# Single edits to a minibinder against lumazine synthase

Target, 6,7-dimethyl-8-ribityllumazine synthase from Herpetosiphon aurantiacus: MNVIEGNLIGTGLRVAIVIARWNDFIGGNLLEGAVNTLKRHGVNDDDISVAWCPGSYEIPLVVKKIAERGQHDAIITLGAVIRGATSHYEVVVNAVSSGVTKVMHDTGIPVLLGVLTTDTIEQAIERAGTKAGNKGSECAVAAIEMANLLKQL

Starting design, a 93-residue minibinder: GRFSGLPNAEYFLELVKLAEEFLGDTSRLQRLVRERVSEADLAEFGRRVRRLVEKFGLNDRQAAITALNILMEYAVKRDEELAEVVHEVLRRQ

Predicted complex (target, then binder):
């Protein structure tokens, strides 16, 4: 059995982060988790790019622009979409998931989906690097693994 | 601290006022909230925020933004005008 897998060594990787400004303290906690984790795994600060956009709906367009330039090994998306507080929840969630998936398949660049989709603000706060863990950190680890995996293929 | 002695409904209204201060809003959101949201609902919203502040150590800005999100949850399917005003204040983040 020949096993192909990515290691978690971030040295030399170039990572872009696309983050939605809506609920900025939640996004900020996700960003902190992602950046700290990338650096802990050896990604240089100068090789991390951060792009802020107004809301999660805008994320796929920013991801597309970044991916088309071909200057990054992985892209992380961060944000929060709260069902109770979003009048067009299903539209936004579907647009984010579909748009990110299409960019990833069209360009071959791994795009990590760190956009929280929760029913309440309480649940989003819980998942954004408080006592319940940090989705941004999880996405950073996966971004490194995927970038390294894809280099072997 | 600043709000520790207030009843939950008054606490929630003070958070709305504080959100206006942090986000530079001129919409008079607190007045609209007093007009459109019952005392019982305001008290429940205040209780929710107090619980989150205590559990997660939210600062005043974070508590105020949380209050606006709770208002948005309330307004989205009940009061289009209130939802629009809350949305405009949140957009200034």
């Amino acid at each position: 059995m020949n096993v192909i897998e990515g290691n978690l060594i971030g040295t030399g990787l170039r990572v872009a982060i696309v983050i939605a400004r809506w609920n900025d303290f939640i996004g900020g906690n996700l960003l902190e988790g992602a950046v700290n984790t990338l650096k802990r795994h050896g990604v240089n600060d100068d090789d991390i790019s951060v792009a802020w956009c107004p809301g999660s709906y805008e994320i796929p367009l920013v991801v597309k622009k970044i991916a088309e330039r071909g200057q990054h090994d992985a892209i992380i998306t961060l944000g929060a979409v709260i069902r109770g507080a979003t009048s067009h929840y299903e539209v936004v969630v579907n647009a984010v998931s579909s748009g990110v998936t299409k960019v990833m398949h069209d360009t071959g660049i791994p795009v990590l989906l760190g956009v929280l989709t929760t029913d309440t603000i309480e649940q989003a706060i819980e998942r954004a690097g408080t006592k319940a863990g940090n989705k941004g950190s999880e996405c950073a680890v996966a971004a490194i693994e995927m970038a390294n995996l894809l280099k072997q293929l | 601290g600043r709000f520790s002695g207030l009843p939950n409904a008054e606490y929630f209204l003070e958070l709305v006022k504080l959100a206006e201060e942090f986000l530079g809003d001129t919409s008079r959101l607190q007045r609209l909230v007093r007009e459109r949201v019952s005392e019982a609902d305001l008290a429940e919203f205040g209780r929710r925020v107090r619980r989150l502040v205590e559990k997660f150590g939210l600062n005043d800005r974070q508590a105020a933004i949380t209050a606006l999100n709770i208002l948005m949850e309330y307004a989205v399917k009940r009061d289009e005008e209130l939802a629009e005003v809350v949305h405009e204040v949140l957009r200034r983040q």

The site spans three stretches of the target. In the first, a loop carrying W22 and N23 leads into a helix at D24 and F25. In the second, the strand residue I82 precedes a loop carrying G84, A85 and S87. In the third, D119 and T120 lead into a helix that presents I121, E122, I125 and E126. The binder meets this surface mainly with helices 3, 4 and 5 and its C-terminal residue.

All structures and outcomes here are model predictions, and none has been tested by experiment. Each edit is made to the best design so far, initially the starting design, and compared with it.

## E73R

Binder E73, in helix 4, lies against target G84 and A85 and hydrogen-bonds to the I121 backbone, close to the like-charged E122. The predicted effect of E73R on binding is unfavorable.

The arginine turns to target D119, touching it and bonding to its backbone, while the original contacts disappear. Binder V76 also leaves target S87, and binder Q93 loses its bond to target D24. Removing a charge repulsion apparently does not make up for fitting a longer side chain beside this loop.

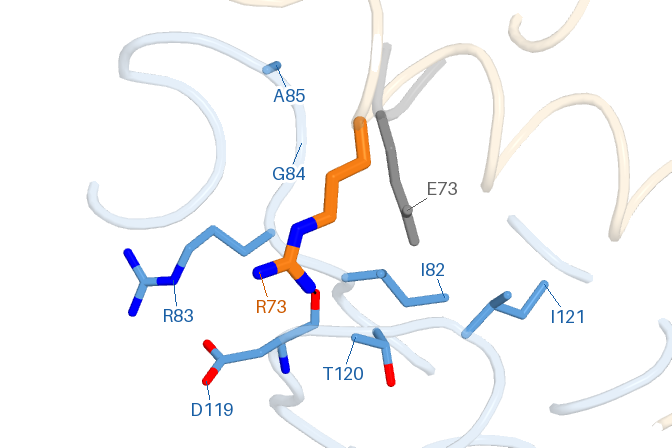
E73R near target G84, A85, D119 and I121, with the old side chain in gray, the new one in orange and target residues in blue. Each close-up shows one of several predicted models, with close polar atoms joined by dashes; a bond that most other predictions lack is treated as absent in the text.

## F56Y

Binder F56, in helix 3, rests on target I125, E126 and T130. F56Y probably makes no real difference to predicted affinity.

Tyrosine keeps I125 and E126 but not T130, and the salt bridge from binder K55 to target E126 is lost. The retained ring seems to supply the packing that matters, with no net benefit from the hydroxyl.

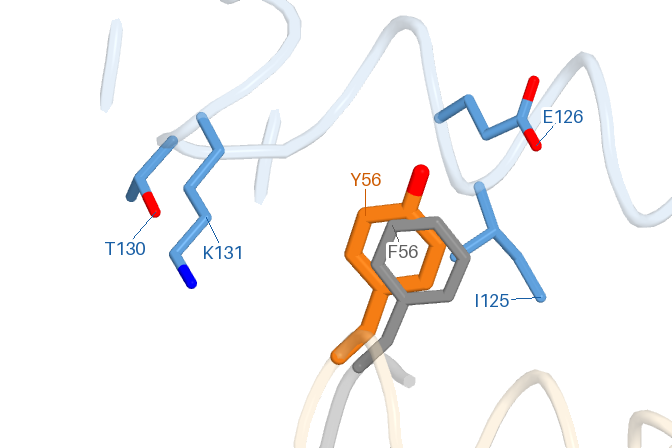
F56Y with target I125, E126, T130 and K131.

## K55R

Binder K55, also in helix 3, forms a salt bridge with target E126. In the modelled complex, K55R is an affinity-neutral change.

Arginine makes the same bridge, and binder F56 slips off target T130. Either long, positive side chain can reach the glutamate, which probably explains the tie.

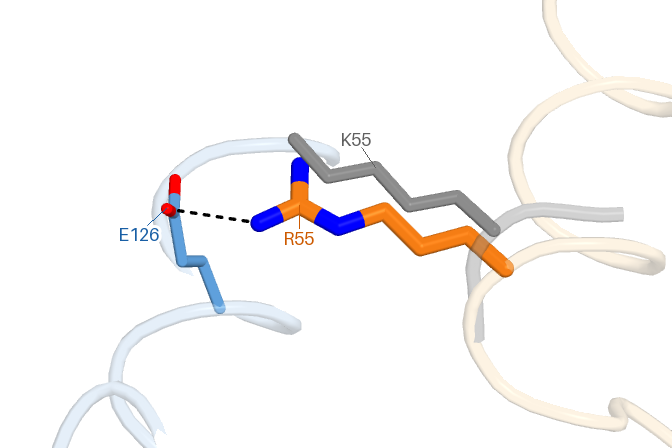
K55R with target E126.

## N69Q

Binder N69, in helix 4, hydrogen-bonds to target N23 and lies against I121. Given N69Q, the binder is expected to bind less well.

Glutamine keeps both contacts, but binder K55 loses its bridge to target E126 and binder E73 loses target A85. The extra methylene may force a small shift in the interface, although these losses alone do not clearly explain the result.

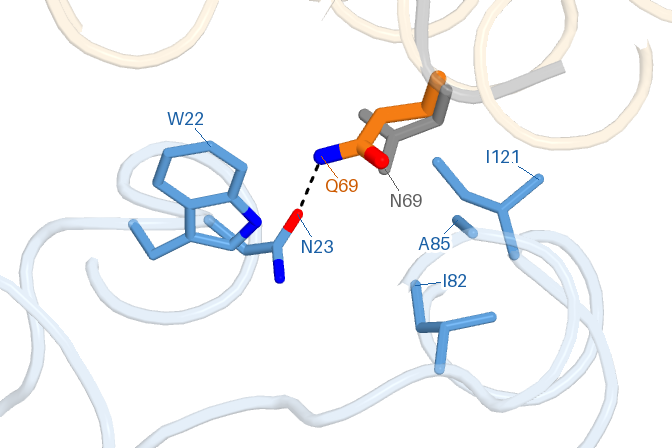
N69Q with target W22, N23, A85 and I121.

## Q62I

Binder Q62, in helix 4, lies against the ring of target F25. The Q62I complex is predicted to be less tight than that of the best design so far.

Isoleucine still meets F25, but binder E73, V76 and Q93 lose their respective links to target A85, S87 and the D24 backbone. A hydrophobic residue might seem a natural partner for phenylalanine, yet branching next to the backbone may seat the helix less well than a flexible, unbranched chain does.

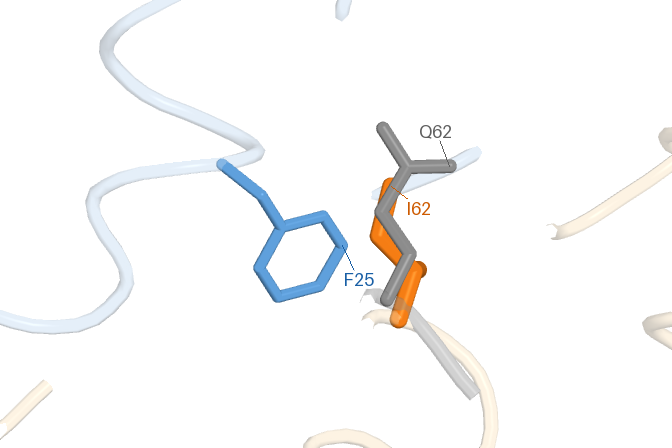
Q62I with target F25.

## I70P

Binder I70, in helix 4, only grazes target I121. The I70P variant is predicted to be a far weaker binder than the best design so far.

No reliable bound arrangement emerges, so its contacts cannot be read. Proline lacks the backbone NH needed for helical hydrogen bonding, and it probably distorts the helix that carries much of the interface.

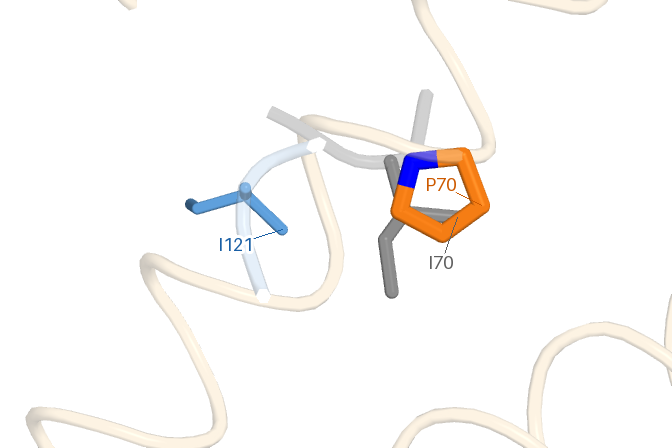
I70P with target I121.

## Q93S

Q93, the binder's last residue, lies against target N23 and D24 and hydrogen-bonds to their backbones. For Q93S, the computed effect on binding is unfavorable.

Serine makes only a glancing contact with D24, and the hydrogen bonds are gone. Although polar, it is probably too short to reach the backbone as glutamine does.

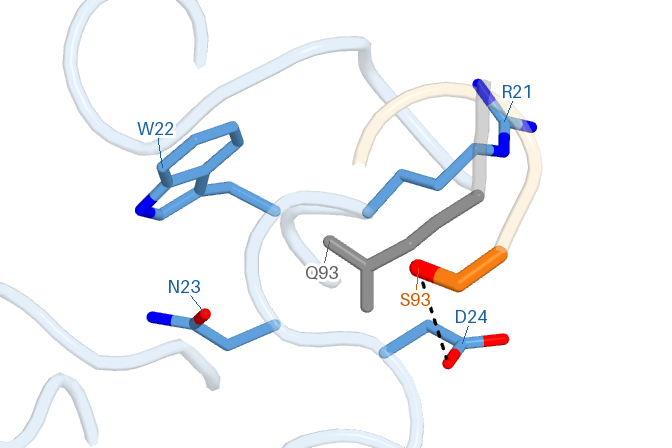
Q93S with target R21, W22, N23 and D24.

## M72N

Binder M72, in helix 4, covers target A85. The prediction for M72N is a probable loss of affinity.

Asparagine merely brushes G84 and A85. Binder E73 trades target A85 for T120, and binder F56 leaves target T130. A short polar amide is likely a poor substitute for a nonpolar surface over the alanine methyl group.

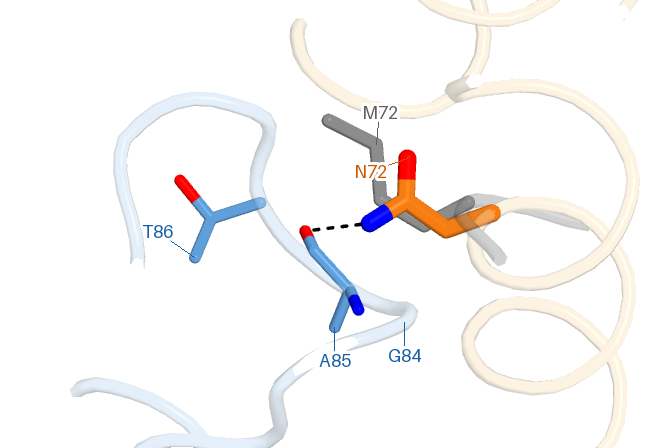
M72N with target G84, A85 and T86.

## Q93V

Binder Q93 holds the chain end against target N23 and D24 through packing and hydrogen bonds to their backbones. In the modelled complex, Q93V is an affinity-reducing change.

Valine makes no lasting contact with the target. Together with the serine result, this suggests that the position needs both reach and a hydrogen-bonding tip.

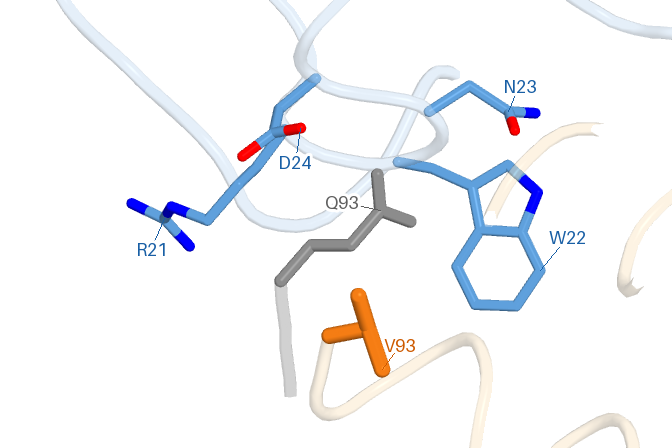
Q93V with target R21, W22, N23 and D24.

## F56L

The ring of binder F56 spans target I125, E126 and T130. With F56L, the binder is expected to bind much less well.

Leucine retains only I125. In helix 4, binder T66 also loses target I121, and binder N69 loses its bond to target N23. Since tyrosine is tolerated, a broad aromatic ring appears to be what steadies this region, and hydrophobicity alone does not seem enough.

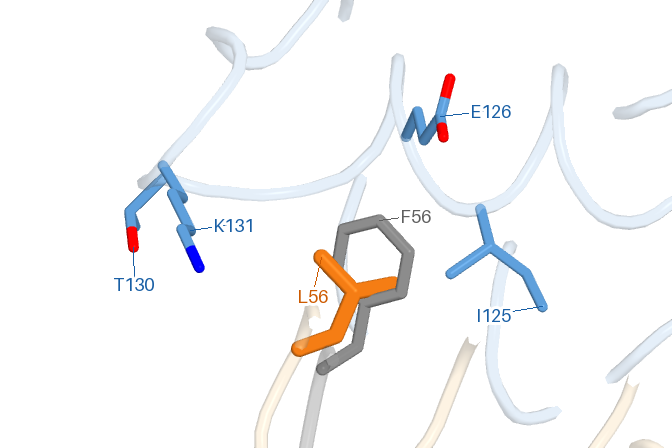
F56L with target I125, E126, T130 and K131.

## L90H

Binder L90, in helix 5, rests against target W22. The L90H complex is predicted to be about as tight as that of the best design so far.

Histidine keeps W22 and adds a hydrogen bond to target N23. Binder N69 takes over contact with target A85 from binder E73, which gains a backbone-to-backbone bond with target G84 and moves away from E122. The new bonds may simply offset the cost of removing polar groups from water.

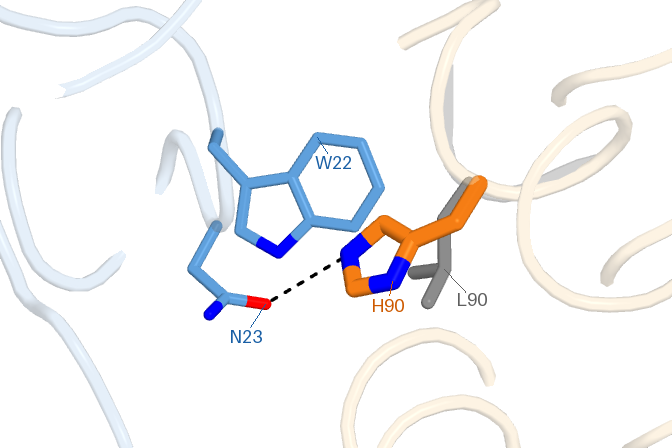
L90H with target W22 and N23.

## M72I

Binder M72 provides nonpolar cover for target A85. The M72I variant is predicted to bind much like the best design so far.

Isoleucine keeps that contact, although binder E73 leaves A85 and binder F56 leaves target T130. Set beside the asparagine result, this suggests that nonpolar bulk matters more here than exact shape.

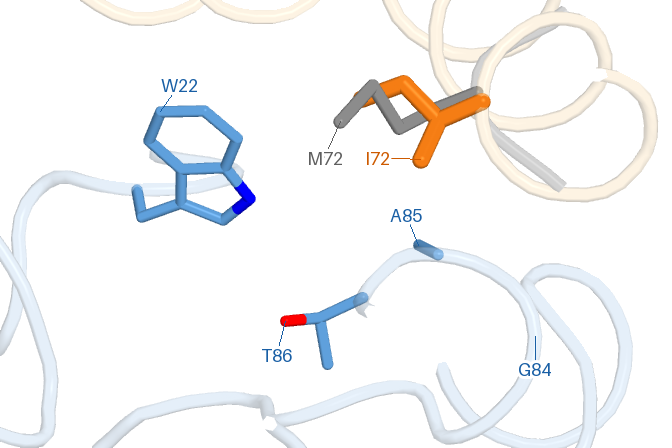
M72I with target W22, G84, A85 and T86.

## L90I

Binder L90 sits against the indole ring of target W22. The predicted effect of L90I on binding is unfavorable.

Isoleucine still touches W22, while binder F56 leaves target T130 and binder E73 moves away from target E122. These changes do not explain the loss. Leucine and histidine both branch farther from the backbone than isoleucine, which may suit the helix or the ring contact better.

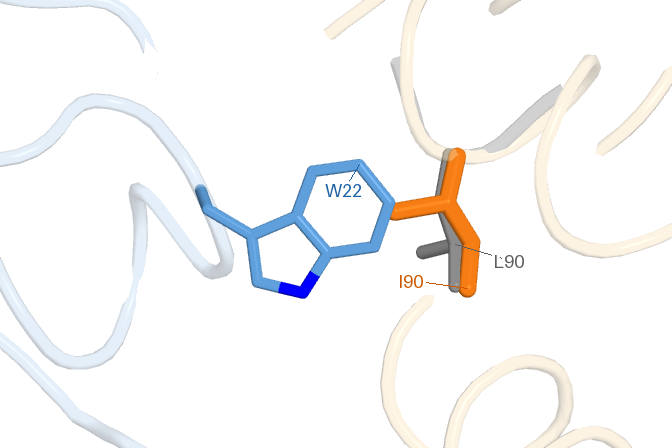
L90I with target W22.

## Q62E

Binder Q62 lays its unbranched side chain against target F25. The prediction for Q62E is a probable gain in affinity, and this becomes the best design so far.

Glutamate keeps F25 and no new contact appears, so the contacts do not account for the gain. Unlike isoleucine, it preserves the shape of glutamine, and its charge may add a favorable electrostatic effect. Q62E is carried forward.

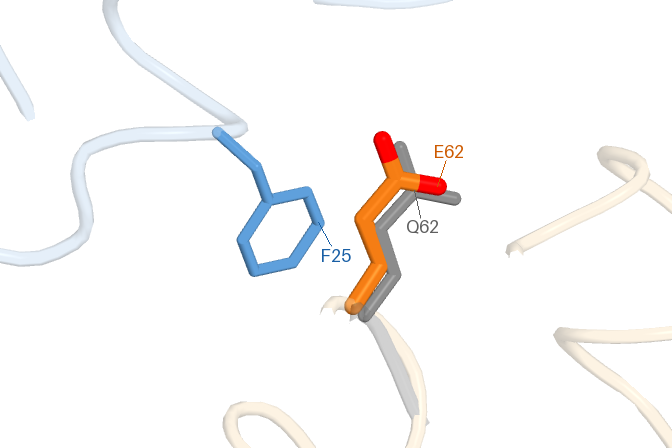
Q62E with target F25.

## L52K

Binder L52, in helix 3, lies against target E122. Modelled in the Q62E design, L52K is a strongly affinity-reducing change.

The variant has no dependable placement on the target. Lysine might be expected to pair with the glutamate, but there may be too little room for a long, charged side chain between these helices.

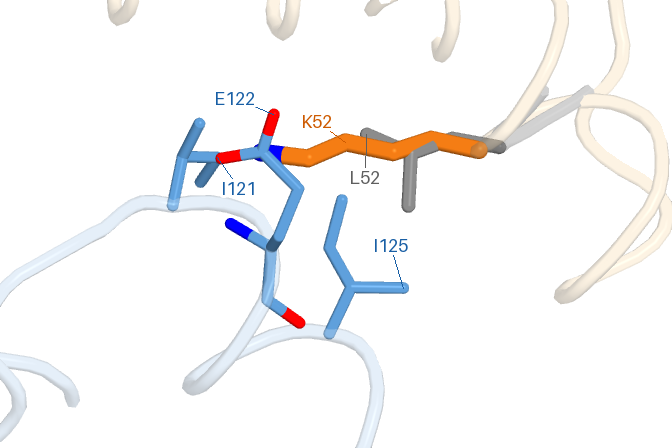
L52K, laid onto the earlier design's pose, with target I121, E122 and I125.

## L52H

Binder L52 presents a nonpolar side chain to target E122. Given L52H, the Q62E design is expected to bind much less well.

Histidine still touches E122, but binder K55 loses its bridge to target E126. F56Y loses that bridge without a predicted penalty, so the likelier cause is a rigid, polar ring in a confined space.

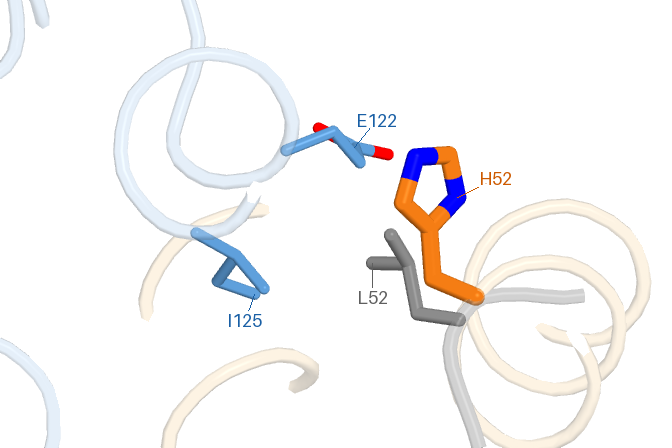
L52H with target E122 and I125.

## L52A

Binder L52 meets target E122 from between its helix neighbors R48 and F56. The L52A complex is predicted to be tighter than that of the best design so far, and the edit is kept.

Alanine itself hardly reaches E122, but binder R48 and F56 now both settle against that glutamate. Removing bulk seems to let the neighbors close in, consistent with crowding by lysine and histidine.

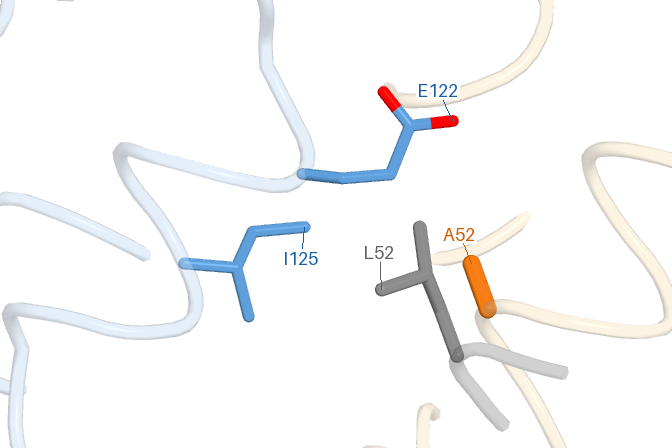
L52A with target E122 and I125.

## The final design

The best design overall is L52A+Q62E: GRFSGLPNAEYFLELVKLAEEFLGDTSRLQRLVRERVSEADLAEFGRRVRRAVEKFGLNDREAAITALNILMEYAVKRDEELAEVVHEVLRRQ

It is predicted to bind far better than the starting design, and its interface is modelled with confidence. Binder R91 joins H87 and L90 against target W22, while the bridge from binder K55 to target E126 is absent.

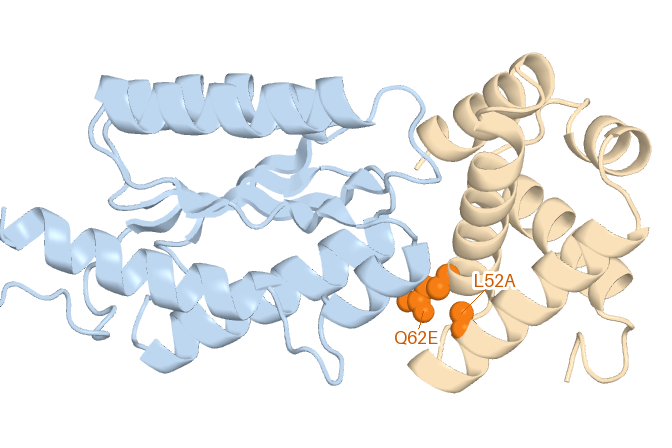
The final complex, with the target in pale blue, the binder in pale orange and the side chains changed by L52A+Q62E as orange spheres.

## What the predictions favor against this target

Along the target helix from I121 to E126, the predictions favor an aromatic ring at binder position 56 and a small residue at 52, which leaves room for R48 to lie against E122 as well as bridge to it. Binder L58 and T66 cover target I125 and I121. Lysine and arginine serve equally at 55.

Binder helix 4 carries the center of the interface. The favored residues are glutamate at 62 against target F25, asparagine at 69 bonding to N23, a nonpolar side chain at 72 over A85, and glutamate rather than arginine at 73 beside G84. Binder R61 and I65, neither of them varied, engage target D24 and F25. Toward the binder's end, leucine or histidine at 90 suits target W22, and glutamine at 93 reaches the backbone of N23 and D24.

The predictions argue most strongly against proline within helix 4, lysine or histidine at 52, and leucine in place of the ring at 56. They also disfavor isoleucine at 62 or 90, glutamine at 69, and short side chains such as asparagine at 72 or serine and valine at 93. At this site, fit appears to count for more than placing an opposite charge near an acidic target residue.